Nanobody design against an Enterococcus NAD(P)H-hydrate dehydratase

The binder covered a mixed surface on the ADP-dependent NAD(P)H-hydrate dehydratase from Enterococcus: an exposed hydrophobic strand, the neighbouring helices, and loops carrying both charged residues and glycine. All structures and binding effects described here came from computation rather than experiment.

Target sequence: MLIDKQLVKRVITPRPKISHKGTFGRVVLIGGNEQYGGAIIMSALAAVHSGAGLTTVVTDEKNRSALHSHLPEAMIVDWTDTDQFLSVIKQANVLLIGPGLGTSSKSLERFKQVLENQLKEQWLVIDGSALSLLAAN

Starting nanobody sequence: QVQLQESGGGLVQPGGSLRLSCAASGSIISDYDVGWYRQPPGKQREWVATILTGGLTLYADSVKGRFAISRDNAKNTVYLQMNDLKPEDTAVYYCNAGRYFRNSWGQGTQVTVSS

Computed backbone of the complex, before any changes:
């Protein structure tokens, strides 16, 4: 299975065709480990510029300051906070996982949790390191 | 076109409490995901807490356990209860109401935590 940046742009950019009361426009992006934050920042900027009503970035705490500098309106959830992680992925209209995620055991754990907890009504976009994790498994 | 007005800021000593209010007009606040954000002196605005349309609450790590966000639909108002305040909580606090392709910001209320 191949997912590329054009697919991500289509999922984030197009007006949703499925109608849910009060829930359109919640985008959750999961990525940016302890070492690599640039990719998740760029992905989150794209989501905000596409008109998401609420953008949430699930990332390592070291990326918080850079995200606030670029995206003051984004919610930022530490990827080690399992309870809030699970809460935000269940509330999302669109889940994007991969940019800067890495391929560590923590990265794999979070990826598996997204797959295990994904709801039928959500759009799931897999990019970056998550594609590598998917290919290895 | 929801309009938001924050209130309840002020000067408080470390360990003290304040309750901020975000009063909405022009729309029903329960139709929005409402968040509190703050801008410390010389720094960028940062997320603090959010209450979703369905009532789920989420908090930044730095305030979890000390701050509580809530909504009173009869008063069309979202609150931020701030307990055990610390000097690093000093900031202008803004509320934001967002839904599908729209975001509105209030004008902000100053919170200063100083001995």

Numbering runs sequentially along each chain, not by an antibody scheme. In the starting model, the binder's CDR2 lay across target Met75 and the helix bearing Gln84, Ser87, Val88 and Gln91. CDR1 reached target Arg26, CDR3 met the loops at Phe24 and Gly51, and the framework covered His68 to Val77. Every change below was in the binder, and each step was compared with the reference, the best design up to that point.

The first step, D33K+L58W+Y100V, made predicted affinity much lower. In CDR1, Asp33 had formed a salt bridge with target Arg26, which lysine would be expected to repel. Leu58 in CDR2 had packed on target Met75, Gln84 and Val88, and Tyr100 in CDR3 on Phe24. No reliable pose emerged, and the loss could not be assigned to one change.

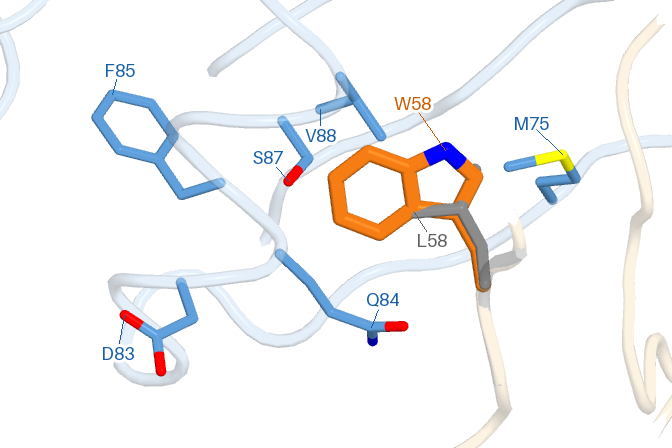
L58W overlaid on the earlier pose near target Met75, Gln84 and Val88, with the old side chain gray, the new one orange and target residues blue. Only one of the repeated predictions is pictured each time, with dashes for its possible hydrogen bonds; some don't hold up in repeat predictions, and the text doesn't count them.

T53W+L58W+F101L was also expected to be a far weaker binder. It removed the CDR2 threonine that hydrogen-bonded to target Arg26 and shrank the CDR3 side chain resting on Gly51. The placement was again uncertain, leaving the shared Trp58 a suspect but no more.

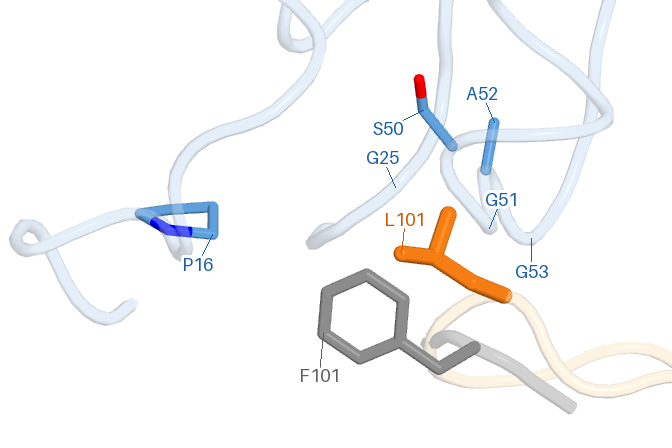
F101L overlaid on the earlier pose near target Gly51, Ala52 and Gly53.

With L52I alone, predicted affinity was lower. Leu52 in CDR2 had packed against target Arg26 and Gln91. Isoleucine branches closer to the backbone and may have fitted less well, though there was no trustworthy pose to check.

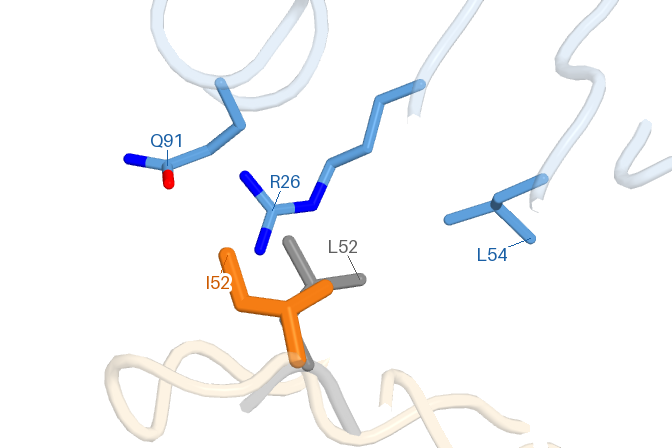
L52I beside target Arg26, Leu54 and Gln91.

L56S+L58Y+Y100G gave much lower predicted affinity and no settled binding mode. Serine took away the CDR2 leucine that had covered target Ser87 and Gln91, glycine removed the ring on Phe24, and position 58 grew bulkier.

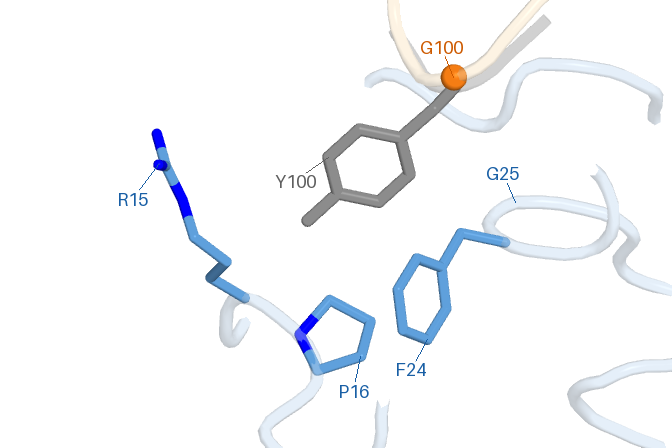
Y100G overlaid on the earlier pose near target Phe24 and Gly25.

Next came L52W+L56P+Y59K, expected to be a weaker binder. Trp52 kept the leucine's contacts and reached target Val88, while Pro56 held Gln91 but lost Ser87. Lys59 preserved the backbone hydrogen bond to target Gln84, and binder Leu58 picked up Val77. The extra packing did not translate into a better design.

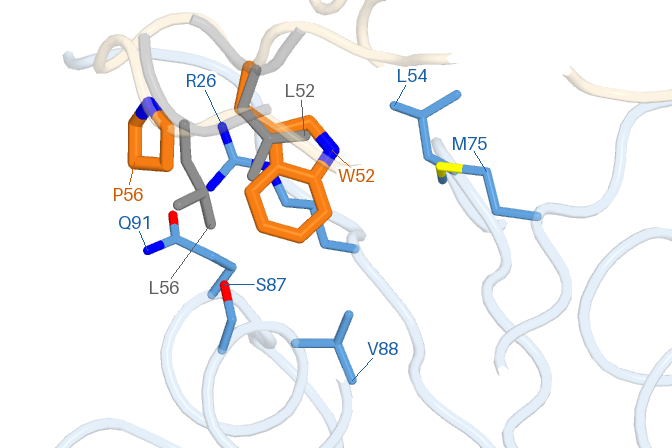
L52W and L56P among target Arg26, Ser87, Val88 and Gln91.

L58Y by itself left predicted affinity far lower. The model could not place this variant with confidence, which suggested that, in this background, tyrosine did not readily take leucine's place against target Met75 and Val88.

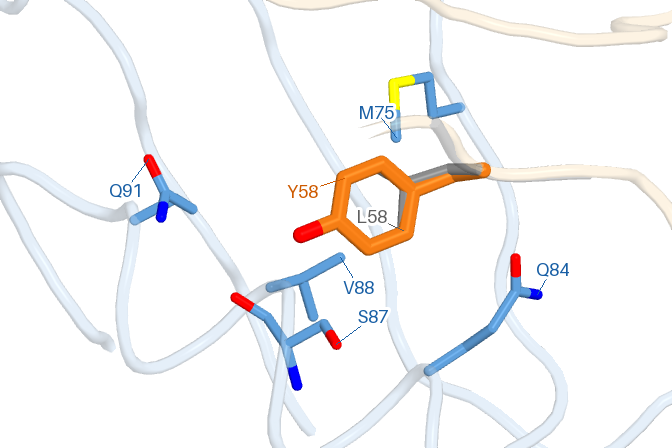
L58Y overlaid on the earlier pose near target Met75, Gln84, Ser87 and Val88.

D33P+G98L+R99K was expected to bind much more weakly. Gly98 and Arg99 in CDR3 had only grazed target Gly53, whereas Asp33 had paired with Arg26 and packed on Leu54. Losing that salt bridge was a plausible cause, but the pose was too uncertain to tell.

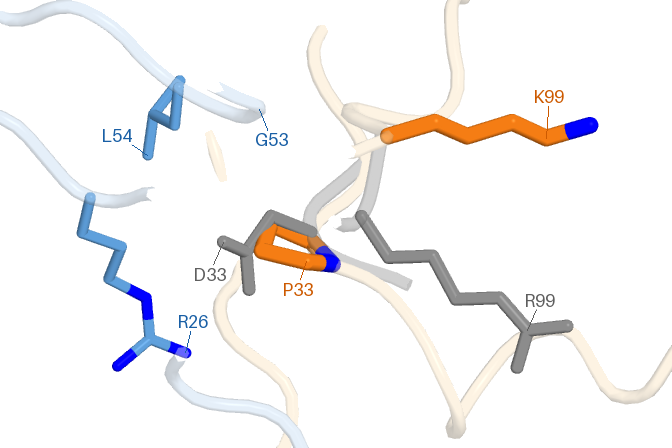
D33P and R99K overlaid on the earlier pose near target Arg26, Gly53 and Leu54.

For G98K, predicted affinity was higher, and this variant became the reference. Where glycine had hardly reached target Gly53, lysine packed on both Gly53 and Leu54. No salt bridge appeared, so the benefit probably came from its long aliphatic stem filling space. Elsewhere, binder Arg45 gained a backbone hydrogen bond to target His68, and binder Trp47 lost contact with Ile76.

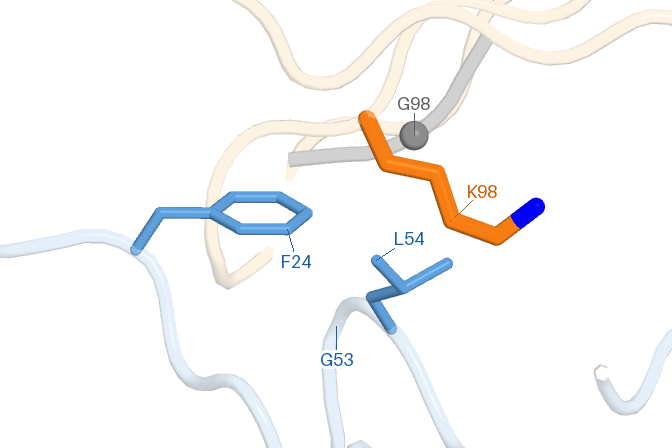
G98K beside target Phe24, Gly53 and Leu54.

L52Q+Y59N+K98I yielded a much weaker expected binder with no dependable pose. It put a polar amide where Leu52 had packed on target Arg26 and Gln91, shortened residue 59 beside Gln84, and exchanged the newly placed lysine for a short, branched side chain.

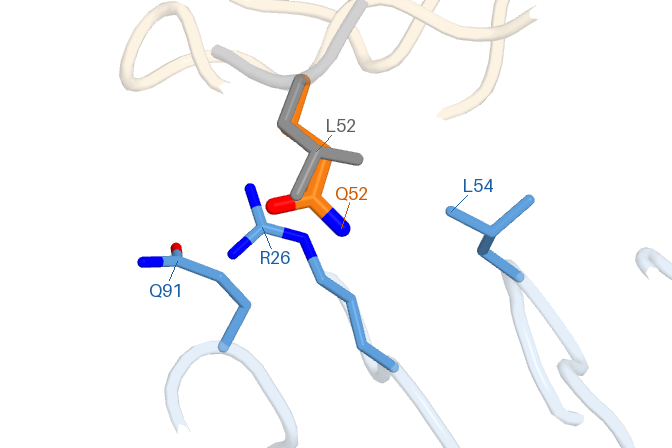
L52Q overlaid on the earlier pose near target Arg26, Leu54 and Gln91.

L58Y was then tried on the Lys98 reference, and predicted affinity was again far lower. The binder's position remained unresolved, so Lys98 alone was not enough to accommodate the ring at the target's Met75 and Val88 patch.

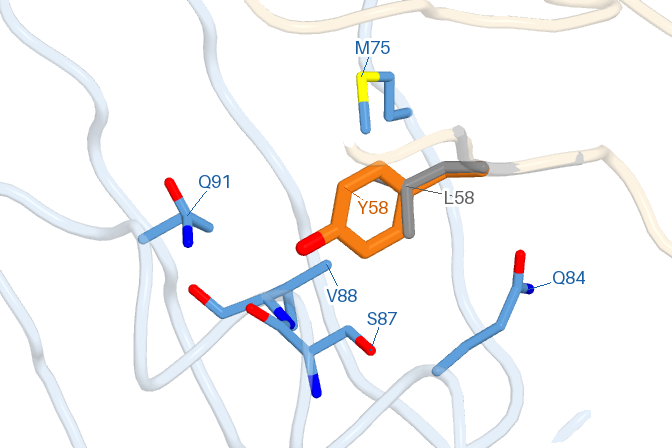
L58Y overlaid on the earlier pose beside target Met75, Ser87 and Val88.

After L52D+L58I+N103R, predicted affinity was much lower too. Aspartate might have paired with target Arg26, but no convincing complex formed, and it sacrificed the packing of Leu52. Residue 58 also changed shape, while Asn103 in CDR3 had only brushed target Glu73.

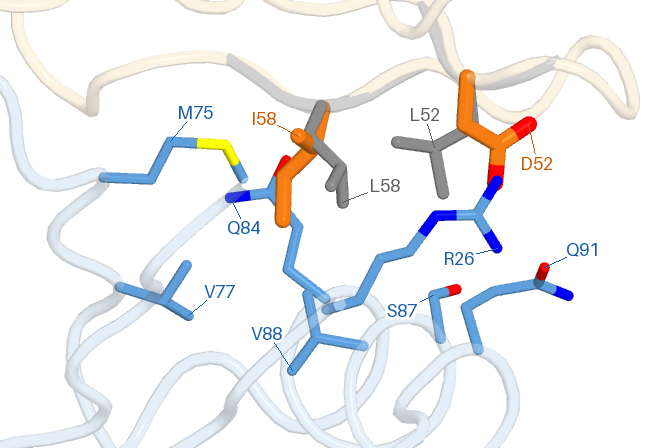
L58I and L52D overlaid on the earlier pose near target Arg26, Met75 and Val88.

L56Y+T57D+L58I was expected to be a weaker binder. Tyr56 touched target Gln91 without Ser87, Ile58 kept Met75 and Val88 but lost Gln84, and Asp57 gave up threonine's faint contact with Gln84. CDR2's thinner coverage of the helix may have accounted for the decline.

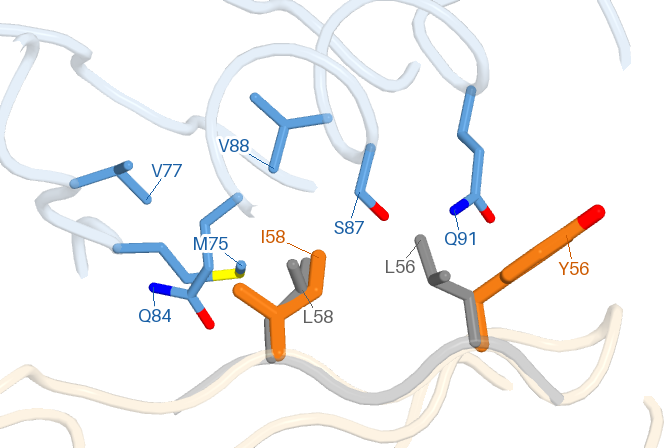
L58I and L56Y near target Met75, Gln84, Val88 and Gln91.

With L52I+L58Y+Y100G, predicted affinity was higher, and all three changes were carried forward. Tyr58 retained target Met75, Gln84 and Val88, and added packing and hydrogen bonding to Ser87. Ile52 made the same contacts as leucine. Gly100 gave up packing on target Phe24 and Gly25, and only skimmed Thr23, Ala52 and Gly53. Binder Trp47 regained Ile76, while Leu56 lost Ser87 and Arg45 lost its bond to His68.

Each of these changes had appeared in a losing variant, so the gain depended on context. Perhaps trimming residue 100 let the binder settle so that Tyr58 fitted. That pair had fared badly alongside L56S, however, before Lys98 and Ile52 were present, and the contacts did not resolve why.

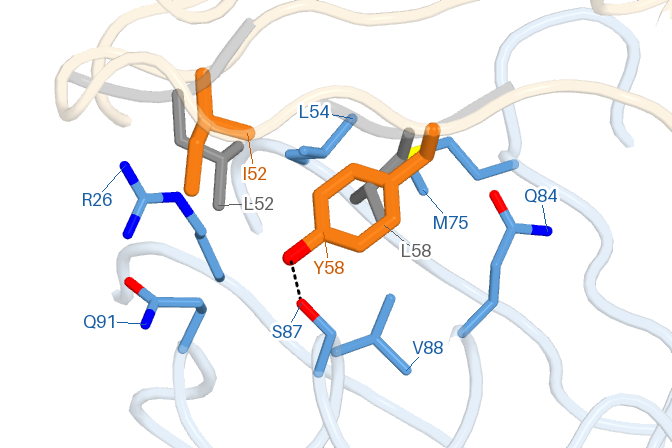
L58Y and L52I among target Arg26, Met75, Ser87, Val88 and Gln91.

I52L+F101R+N103G produced a stronger expected binder and became the new reference. Leu52 returned to target Arg26 and Gln91, showing that Tyr58 did not need isoleucine here. Arg101 packed on target Gly51, which Phe101 by then only grazed. Gly103 forfeited a hydrogen bond that Asn103 had formed with target Glu73, while binder Lys64 and Lys98 regained packing on Gln84 and Gly53, respectively. Closer seating of CDR3 was a possible explanation, though no change was tested separately.

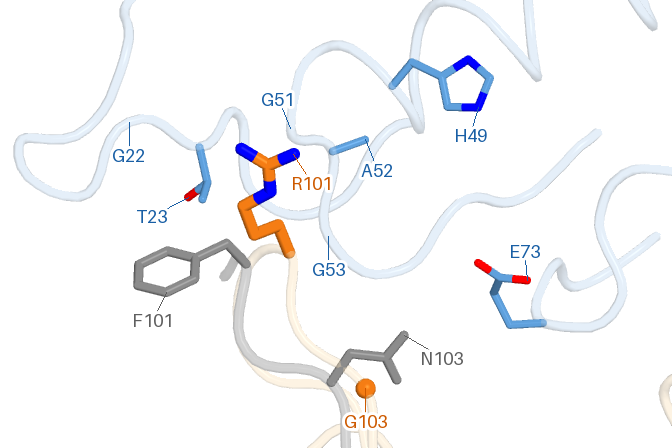
F101R and N103G near target Thr23, Gly51, Gly53 and Glu73.

Y58F+K98G+R101F made predicted affinity much lower. Phe58 kept all of tyrosine's packing but, lacking the hydroxyl, lost the hydrogen bonds to target Ser87, including one to its backbone. Gly98 and Phe101 made only glancing contact with the loop from target Gly51 to Gly53. Both regions loosened together, so their shares of the loss were unknown.

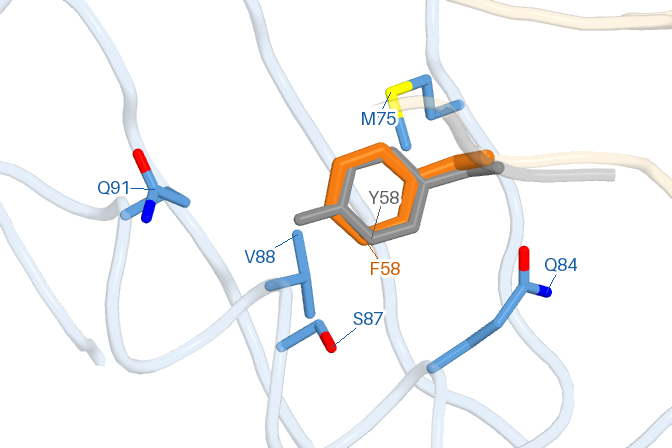
Y58F beside target Met75, Gln84, Ser87 and Val88.

Y58N+N96D+R101K was likewise expected to be a far weaker binder, and no pose could be trusted. Asparagine can hydrogen-bond but probably lacked the reach and surface to span target Met75 and Ser87. Asn96 in CDR3 had had no persistent target contact, and lysine kept the charge of Arg101 but not its flat guanidinium group.

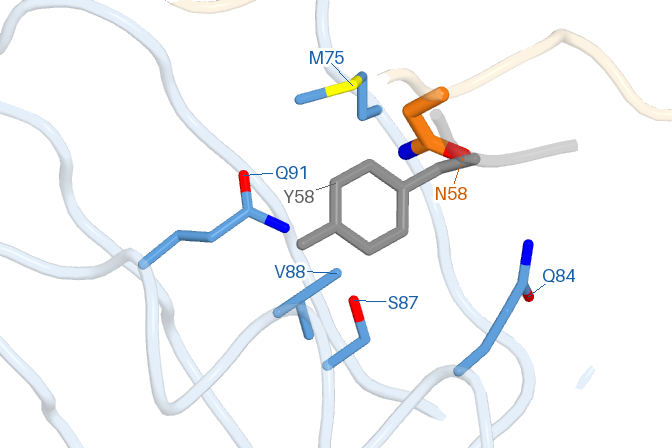
Y58N beside target Met75, Ser87 and Val88.

For T57I+Y59K+N96I, predicted affinity was far lower. Ile57 lost a marginal contact with target Gln84, Lys59 kept the backbone hydrogen bond to it, and Ile96 just touched Glu73. Binder Lys64 also stopped packing on Gln84. These small shifts did not explain so large a drop.

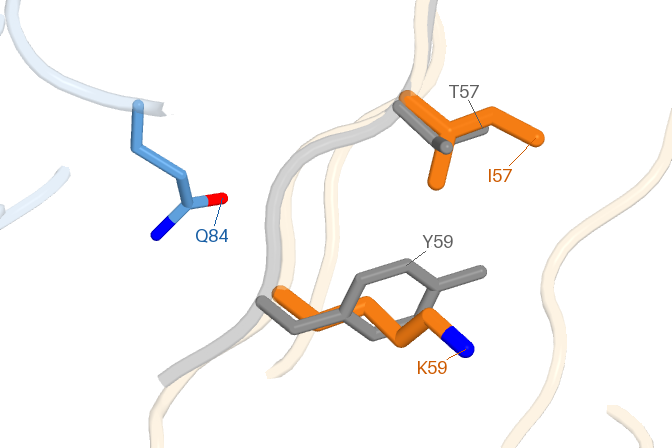
Y59K and T57I beside target Gln84.

The best design overall was the one reached with I52L+F101R+N103G. It differed from the start by L58Y+G98K+Y100G+F101R+N103G, had a confidently modelled interface, and was expected to be a much stronger binder.

Final sequence: QVQLQESGGGLVQPGGSLRLSCAASGSIISDYDVGWYRQPPGKQREWVATILTGGLTYYADSVKGRFAISRDNAKNTVYLQMNDLKPEDTAVYYCNAKRGRRGSWGQGTQVTVSS

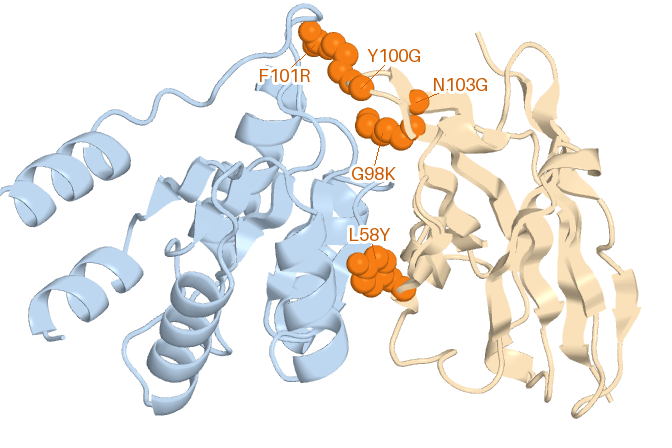
The final complex, with the target pale blue, the binder pale orange and side chains that differ from the start as orange spheres.

Against this target, the predictions favored a CDR2 that combined hydrophobic packing with hydrogen bonding. Binder Tyr58 covered target Met75 and Val88 while bonding to Ser87, although it paid off only in company with other changes. Leucines at binder positions 52 and 56 packed on target Gln91, and acidic Asp33 and hydroxyl-bearing Thr53 engaged Arg26. In CDR3, the favored pattern was long side chains, Lys98 and Arg101, against target Gly53 and Gly51, with glycines at 100 and 103. Only Lys98 showed a benefit in isolation.

The framework contacts were never varied: binder Tyr37 and Trp105 on target Glu73, Trp47 on Met75 and Ile76, and the salt bridge from Lys64 to Asp81. Nor was binder Asp61, whose position near target Glu61, Asp78 and Asp81 remained a possible source of repulsion. The predictions argued against losing Asp33 or Lys98, putting polar residues at 52, replacing Leu56 or Tyr59, and using tryptophan, isoleucine, phenylalanine or asparagine at 58, though all of that evidence came from combined changes.